Editing a nanobody against a Methanobacteriaceae protein adenylyltransferase

A tyrosine, the first of two in a row, lies in a loop just past a helix in a protein adenylyltransferase from Methanobacteriaceae. That helix and loop formed most of the site for a 113-residue nanobody. Every structure and outcome here is a computed prediction, with no measured affinity behind it.

Target sequence: MIDVEKVEAILGKLQHLMEKDQDILAVIIYGSYARGEEARDVDLCLVLFPDKVGKGLDKRIEYSYYDVVDVQVFQDLPIYIRPRIIREGKVIHVKDEDMLYDVAIETSKEYELYRPKYELYLDSVAK

Starting nanobody: QVQLQESGGGLVQAGGSLRLSCAASGNLASIKVVGWYRQAPGKEREFVAAINRDGEAGYADSVKGRFTISRDNAKNTVYLQMNSLKPEDTAVYYCASGEPDYWGQGTQVTVSS

Modelled complex:
């Protein structure tokens, strides 16, 4: 089980560093910790500015140094995961709310194109 | 807790190379990410490179293409190979796992023009 006070201190340090990072559009906490449930670690998602997406691996590794914090980059995640992070996550930092909204809209559109193919696949495997 | 010790710094001419070592006192494989950071006089400490257990590496823009981080679990050591060094790379270099409460002494790298 994670120590909530220690985790909150770690998140505060990370948030201050990430606020200074001009490649990061937003920071979202998701998963069990964000829902207030019993958690072993904290799931943290970095949303990069659209013109910085190529730096995803560098950013994920740069910020992954706390064992208790699992860092992912939004734009590097599979499309079937991204809508859940938007829907269920808590935004703890955002530099441009309108741009984050645009990212969310584009994610929803992309998922809707994906969803019919995924449902067709599930139907074919179930048979 | 595993301790990390930097070494390998020195004086080198611009365009030259150095390899820094970050030796772990215990099992390096137990450390999620080992990172290199640097601090020039009068400036804030900045991220240079990091490597995780799977060997995936991330780099600051200023060093990407010139520096390579690697890990050797058998030797419990993380290396930073620094090629095409510039005077701007002059700094004290530190290795750490995460953001430590106390930074070590580091290893001085001085790049002369």
């Amino acid at each position: 089980m994670i120590d909530v006070e220690k985790v909150e201190a770690i998140l505060g340090k990370l948030q201050h560093l990430m606020e200074k990072d001009q490649d990061i559009l937003a920071v979202i906490i998701y998963g069990s910790y964000a829902r207030g449930e019993e958690a072993r670690d904290v799931d943290l998602c970095l949303v990069l500015f659209p013109d910085k997406v190529g730096k995803g691996l560098d950013k994920r590794i740069e910020y992954s140094y706390y064992d208790v914090v699992d860092v992912q980059v939004f734009q590097d995640l599979p499309i079937y995961i991204r809508p859940r992070i938007i829907r269920e996550g808590k935004v703890i930092h955002v530099k441009d709310e309108d741009m984050l909204y645009d990212v969310a809209i584009e994610t929803s559109k992309e998922y809707e194109l994906y969803r019919p193919k995924y449902e067709l696949y599930l139907d074919s495997v179930a048979k | 807790q595993v301790q990390l010790q930097e070494s390998g710094g020195g004086l080198v001419q611009a365009g030259g190379s150095l390899r820094l070592s970050c030796a772990a006192s215990g099992n390096l494989a137990s450390i999620k990410v080992v990172g290199w950071y640097r601090q020039a006089p009068g400036k804030e400490r900045e991220f240079v490179a990091a490597i995780n257990r799977d060997g995936e590496a991330g780099y600051a823009d200023s060093v990407k293409g010139r520096f390579t981080i690697s890990r050797d679990n058998a030797k419990n050591t993380v290396y930073l190979q620094m090629n095409s060094l510039k005077p701007e790379d002059t700094a004290v270099y530190y290795c750490a796992s995460g953001e430590p409460d106390y930074w070590g002494q580091g290893t001085q790298v001085t790049v002369s023009s």

Residues are numbered sequentially along each chain, without an antibody numbering scheme. The tyrosine is the target's Tyr65, and in the starting model the binder's Val33 rested against it and target Ser64. Binder Lys32 lay against target Tyr66 and Asp67 and hydrogen-bonded to the backbone of Val69. Binder Glu56, Asp61 and Lys64 formed salt bridges with target Arg60, Lys55 and Asp58, respectively, while binder Phe47 leaned on target Glu62.

A script chose the edits, all in the nanobody. Each variant was compared with the reference, the best design up to that point, beginning with the starting sequence.

1. Ala50Pro and Gly58Asn, both in CDR2, ranked far worse, and the complex could not be modelled reliably. Both original residues had grazed target Ile61, and Gly58 also brushed target Asp58. Proline restricts the backbone and asparagine adds bulk where there was none, so either could have upset the fit against the helix.

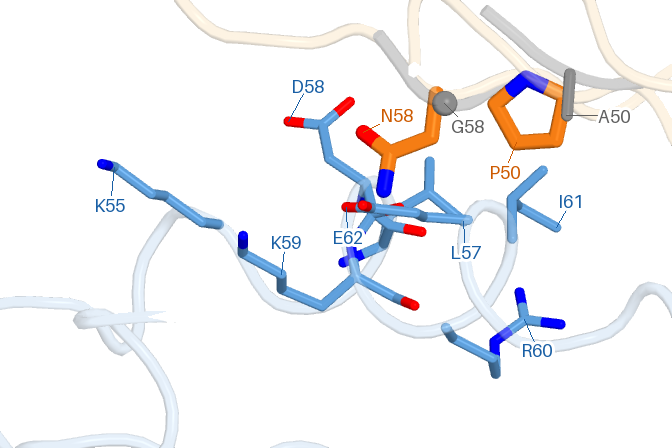
Ala50Pro and Gly58Asn overlaid on the reference pose near target Asp58 and Ile61, with old side chains gray, new ones orange and target residues blue. Only one of the repeated predictions is pictured each time, with dashes for its possible hydrogen bonds; the text counts only contacts that most of the models share.

2. Gly58Leu with Tyr59Pro, again in CDR2, was predicted to be severely damaging. Binder Tyr59 had made a backbone hydrogen bond to target Asp58, and proline has no amide hydrogen to donate. Leucine may also have crowded the helix, but no dependable pose emerged to separate these possibilities.

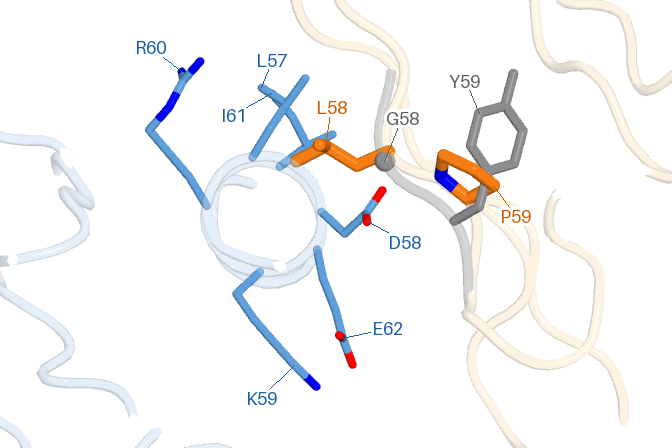
Gly58Leu and Tyr59Pro overlaid on the reference pose near target Asp58 and Ile61.

3. Pairing Gly58Ile in CDR2 with Gly98Ser in CDR3 gave a much worse ranking and no trustworthy placement. Gly98 had only skimmed target Tyr65. Every replacement of Gly58 so far had fared badly, suggesting a need for glycine's small size or flexibility there, although each came with a second edit.

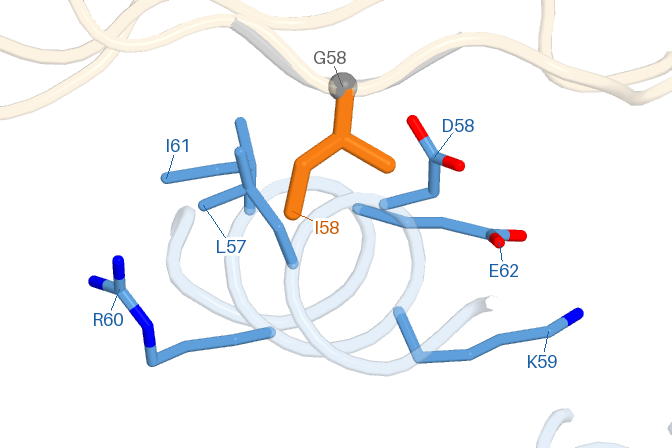
Gly58Ile overlaid on the reference pose beside target Asp58 and Ile61.

4. Val33Ile in CDR1 and Ile51Val in CDR2 were predicted to be tolerated, ranking about level with the reference, which stayed in place. Ile33 kept valine's contacts with target Ser64 and Tyr65 and reached Ile61 too, while position 51 still only grazed Ile61. Binder Lys64 also settled against target Asp58. The extra packing brought no net gain.

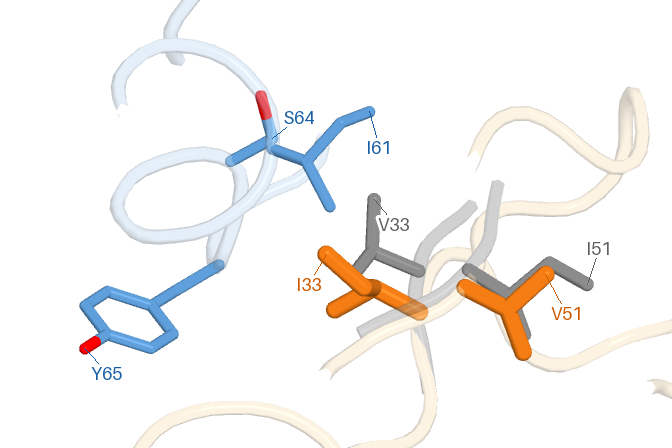
Val33Ile and Ile51Val with target Ile61, Ser64 and Tyr65.

5. With Lys32Glu in CDR1 and Asp101Leu in CDR3, the design ranked far worse and had no reliable pose. Glutamate cannot donate lysine's side-chain hydrogen bonds, and it would put a negative charge beside target Asp67. That makes it the likelier cause, since Asp101 had only a faint contact with target Lys13, but neither edit was tested alone.

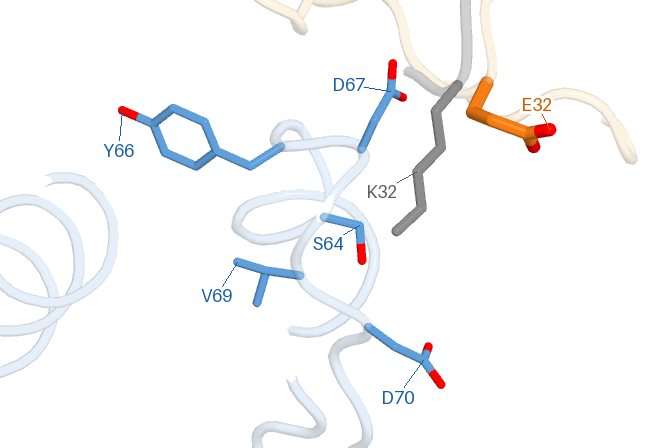
Lys32Glu overlaid on the reference pose near target Tyr66, Asp67 and Val69.

6. Ala50Val in CDR2 plus Gly98Ala in CDR3 was predicted to be highly damaging. The original residues had lightly touched target Ile61 and Tyr65, respectively, and the variant could not be placed with confidence. Both additions were small, but a branched valine may already be too wide for position 50.

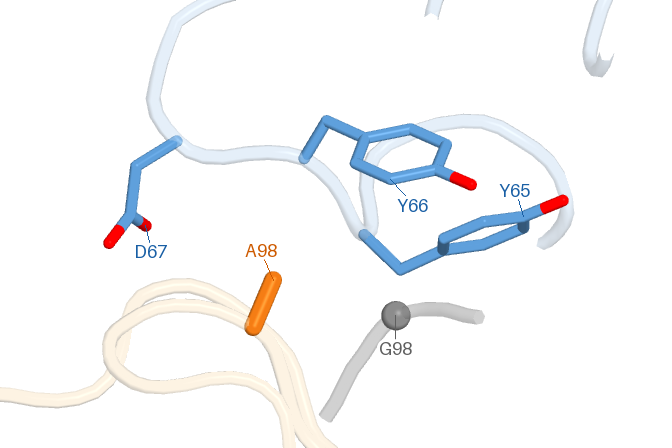
Gly98Ala overlaid on the reference pose near target Tyr65, Tyr66 and Asp67.

7. Val33Ile returned alongside Gly98Glu in CDR3, and the ranking was essentially unchanged, so neither was kept. Ile33 again spanned target Ile61, Ser64 and Tyr65. Glu98 skirted Tyr65, Tyr66 and Asp67, and the binder's framework Tyr37 came to rest on Tyr65. Position 98 could evidently hold a sizeable side chain, which shifted suspicion in variants 3 and 6 toward the CDR2 edits.

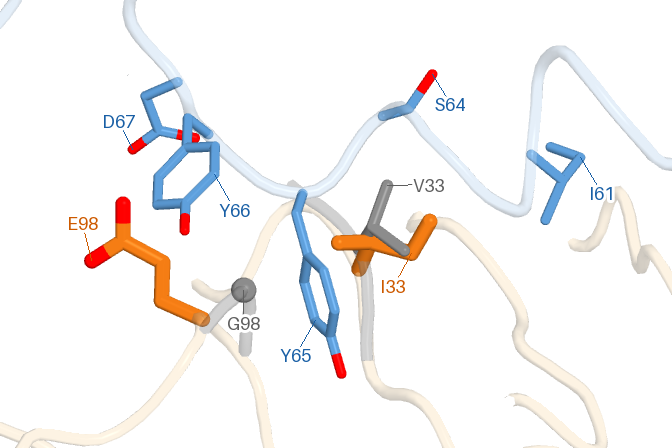
Val33Ile and Gly98Glu with target Ile61 and the loop from Ser64 to Asp67.

8. The CDR2 edits Glu56Tyr and Gly58Met ranked much worse, leaving no credible model of the complex. Glu56 had paired with target Arg60 and lain against Ile61, and a neutral tyrosine cannot form that salt bridge. Methionine, though flexible, was yet another bulky replacement for Gly58.

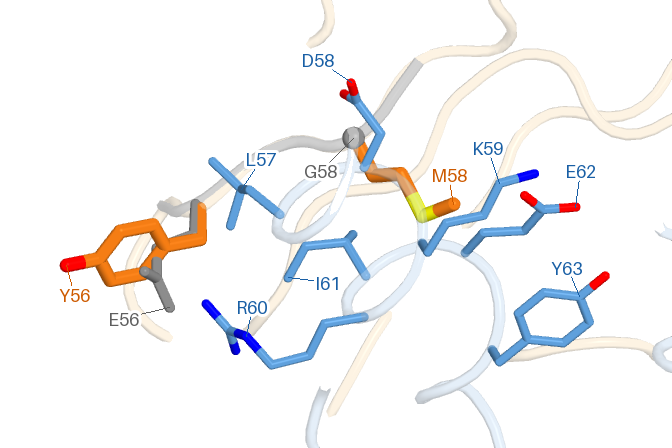
Glu56Tyr and Gly58Met overlaid on the reference pose near target Asp58, Arg60 and Ile61.

9. Val33Tyr in CDR1 and Ala50Trp in CDR2 were together predicted to do heavy damage. Valine had fitted against target Ser64 and Tyr65, with alanine just reaching Ile61. Two large rings probably overfilled this region, though the pose was too uncertain to show a specific clash.

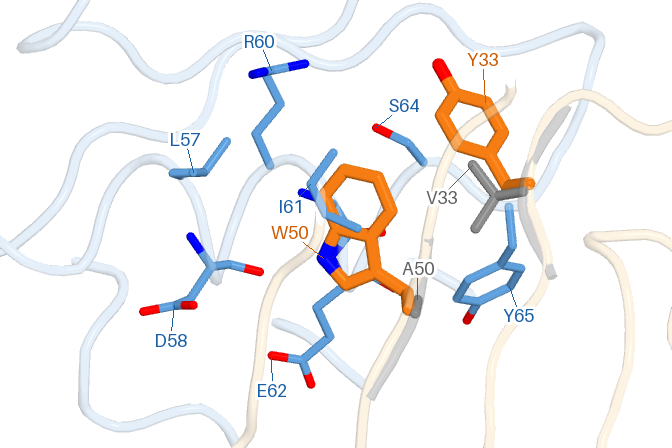
Val33Tyr and Ala50Trp overlaid on the reference pose near target Ile61, Ser64 and Tyr65.

10. A far worse ranking followed Ala50Tyr in CDR2 with Gly98Ser in CDR3. The light contacts with target Ile61 and Tyr65 gave way to an unreliable pose. Proline, valine, tryptophan and tyrosine had now all appeared at position 50 in poor variants, consistent with little spare room facing the helix.

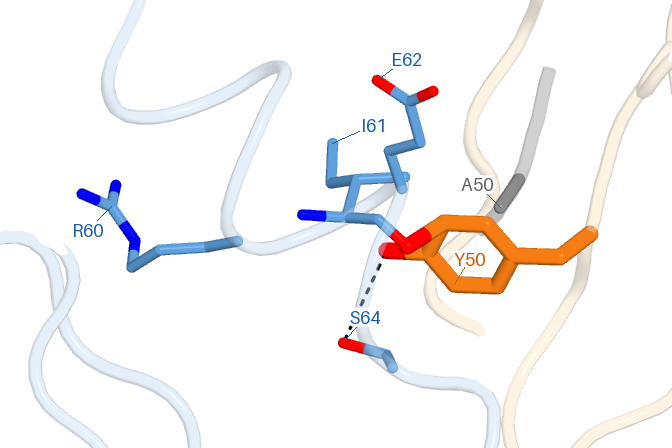
Ala50Tyr beside target Arg60, Ile61, Glu62 and Ser64.

11. Ala57Phe in CDR2 combined with Gly98Trp in CDR3 also ranked far below the reference. Binder Ala57 had skimmed target Leu57, Asp58 and Ile61, and Gly98 had skimmed Tyr65. No convincing pose survived the two aromatic additions. A light contact need not mean that a pocket is waiting to be filled.

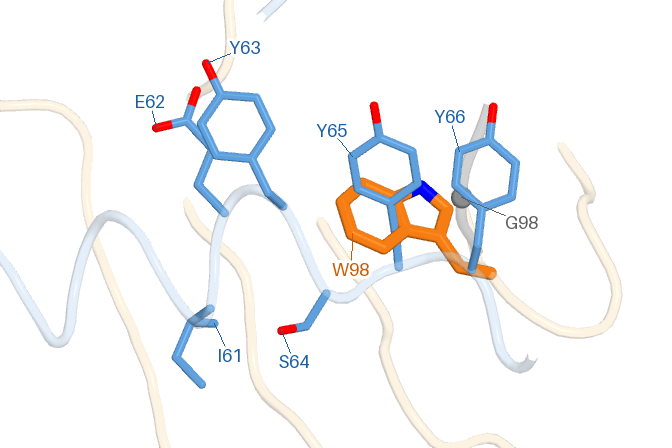
Gly98Trp overlaid on the reference pose near target Ser64, Tyr65 and Tyr66.

12. The CDR3 pair Gly98Ser and Glu99Ile was predicted to be tolerated but no better, and was not carried forward. Ser98 rested on target Tyr66. Where Glu99 had made only glancing contacts, Ile99 packed against target Leu17 and formed a backbone hydrogen bond to Tyr66. Binder Tyr37 again met target Tyr65. Serine was therefore acceptable here, further implicating its partners in variants 3 and 10.

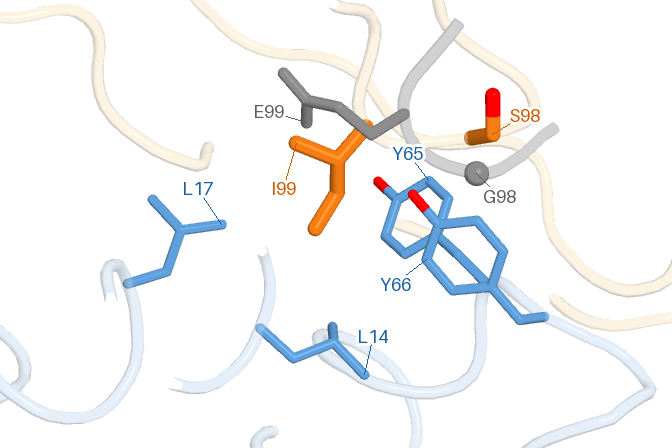
Gly98Ser and Glu99Ile with target Leu14, Leu17, Tyr65 and Tyr66.

13. Ile51Leu in CDR2 with Ser97Leu in CDR3 ranked better and became the reference. Leu51 still only grazed target Ile61, and Leu97 had no persistent target contact, whereas serine had brushed Tyr65. The gains lay elsewhere: binder Ala50, Lys64 and Pro100 now packed against target Ile61, Asp58 and Tyr65, respectively, while binder Lys32 eased off Asp67. The edits may have acted indirectly, by adjusting how the loops sat.

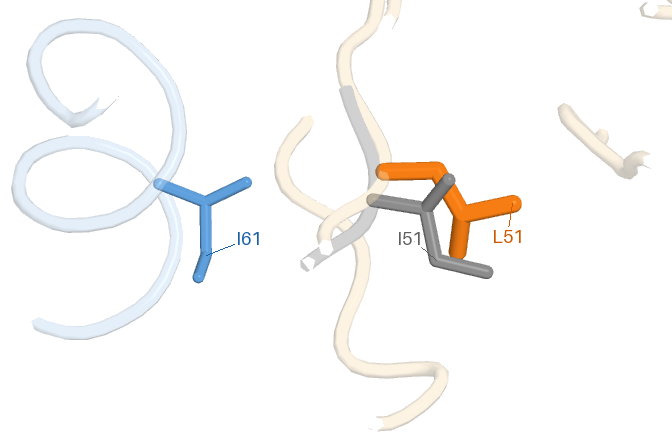
Ile51Leu beside target Ile61.

14. Reversing one of those edits with Leu51Ile, and adding Glu99Gln in CDR3, ranked worse. Glu99 had packed on target Tyr66 in the reference, but the uncharged glutamine only brushed it. Binder Ala50 and Pro100 lost their new packing, and Lys32 regained target Asp67 while losing a hydrogen bond to the Ser64 backbone. Leu97 was thus not enough to preserve the arrangement against these two edits.

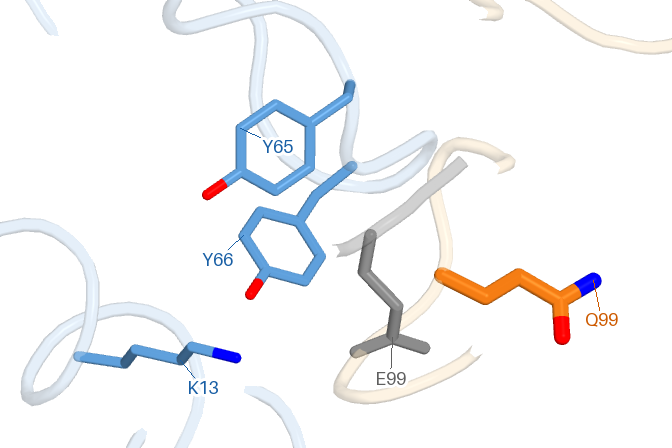
Glu99Gln with target Lys13, Tyr65 and Tyr66.

15. Val33Glu in CDR1 and Leu51Thr in CDR2 were predicted to be advantageous, and this variant took over as the reference. Glu33 added target Ile61 to valine's contacts with Ser64 and Tyr65, plausibly using the hydrocarbon part of its side chain. Thr51 stayed marginal to Ile61, and binder Ala50 and Asn52 lost their packing there. Ile33 had reached the same residues without a gain, so contacts alone do not explain the improvement.

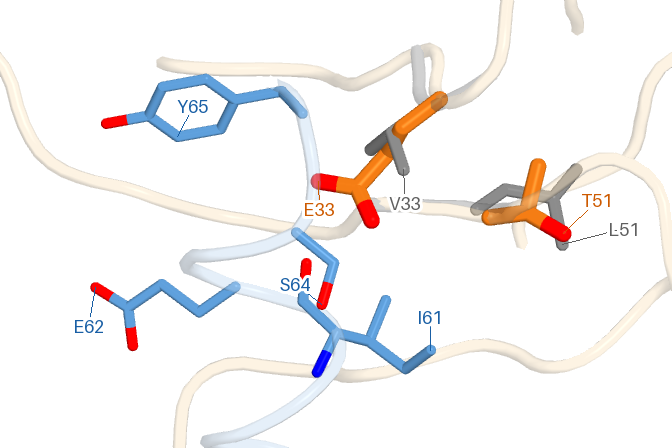
Val33Glu and Leu51Thr with target Ile61, Glu62, Ser64 and Tyr65.

16. Glu56Asp in CDR2 together with Gly98Ser in CDR3 ranked far worse, with no dependable pose. Glu56 had lain across target Leu57 and Ile61 while pairing with Arg60. Aspartate keeps the charge but is one carbon shorter. Since Ser98 had been tolerated in an earlier background, that lost reach is the more plausible explanation.

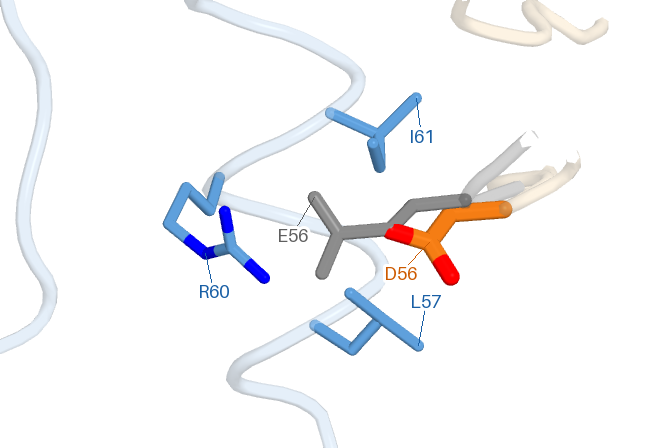
Glu56Asp beside target Leu57, Arg60 and Ile61.

17. Restoring valine through Glu33Val, along with Pro100Gly in CDR3, was predicted to be very damaging. Val33 held only target Ser64, and Gly100 lacked proline's contact with Tyr65, so both positions let go of the tyrosine. Binder Lys32 lost its hydrogen bond to the Ser64 backbone, although Asn52 returned to target Ile61. Glycine may also have made CDR3 too flexible.

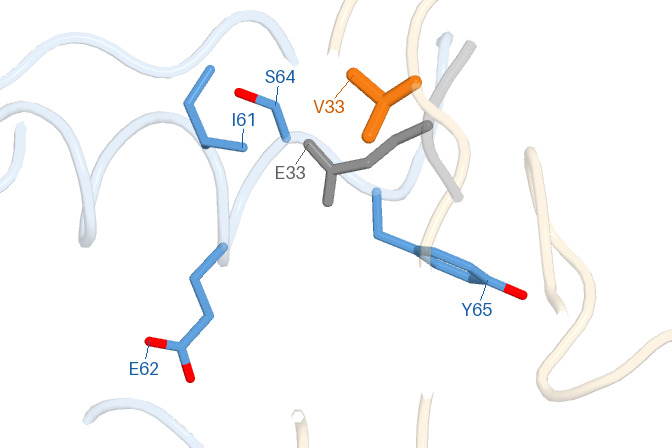
Glu33Val with target Ile61, Glu62, Ser64 and Tyr65.

18. Thr51Asp and Glu56Asp, both in CDR2, produced a large drop in rank. Asp56 kept the salt bridge to target Arg60 and the contact with Ile61 but no longer packed on Leu57. Asp51 made no lasting target contact, and binder Glu99 lost its packing on target Tyr66. Keeping the salt bridge was not sufficient, though a charge at the normally inward-facing position 51 may share the blame.

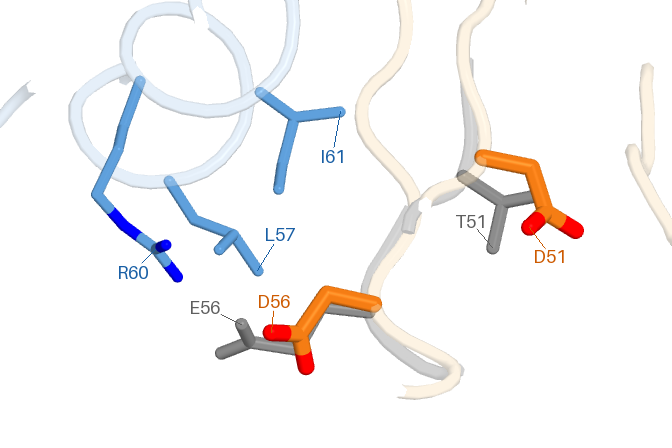
Thr51Asp and Glu56Asp with target Leu57, Arg60 and Ile61.

19. The CDR1 edits Lys32His and Glu33Asn ranked much worse. Lys32 had hydrogen-bonded to the backbone of target Ser64, Tyr66 and Val69, whereas the shorter histidine merely rested on Asp67. Asn33 bonded to the backbone of target Ile61 and Ser64 but gave up packing on Ile61 and Tyr65. Binder Tyr37 gained a hydrogen bond to Tyr65, yet the new polar contacts apparently could not make up for the losses.

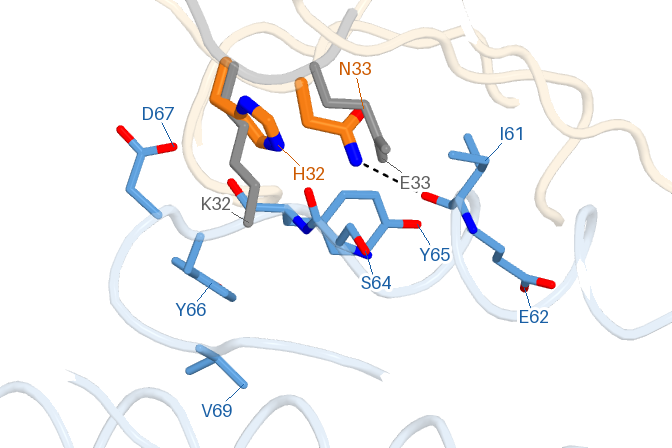
Lys32His and Glu33Asn with target Ile61, Ser64, Tyr65, Tyr66, Asp67 and Val69.

The best design overall was variant 15, which ranked better than the start and had a confidently predicted interface. It differed from the start by Val33Glu, Ile51Thr and Ser97Leu.

Final nanobody: QVQLQESGGGLVQAGGSLRLSCAASGNLASIKEVGWYRQAPGKEREFVAATNRDGEAGYADSVKGRFTISRDNAKNTVYLQMNSLKPEDTAVYYCALGEPDYWGQGTQVTVSS

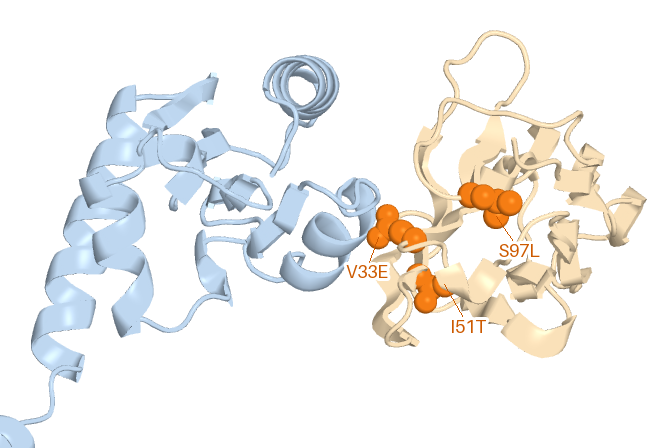
The final complex, with the target pale blue, the binder pale orange and side chains that differ from the start as orange spheres.

Because the edits came in pairs, the preferences of individual positions remain inferences. At the target's tyrosine loop, the predictions favor a long, positive hydrogen-bond donor at binder position 32, where lysine reached the backbone of Ser64, Tyr66 and Val69. Position 33 suited a medium-length side chain lying across target Ile61, Ser64 and Tyr65, with glutamate in the best design. In CDR3, Pro100 rested on target Tyr65, while Glu99 engaged Tyr66 and formed a salt bridge with Lys13.

Along the helix, the predictions favor a full-length glutamate at binder position 56, pairing with target Arg60 and covering Leu57 and Ile61. Binder Tyr59 and Lys64 held target Asp58, and binder Phe47 met Glu62. Binder Asp61 paired with target Lys55, though it also sat near the like charge of Asp23. Binder positions 50, 57 and 58 seem best left small, and position 51 uncharged.

The changes to avoid, on these predictions, are bulk or proline where CDR2 meets the helix, shortening Glu56, replacing Lys32 with an acidic or shorter residue, and giving up the packing on the target's Tyr65.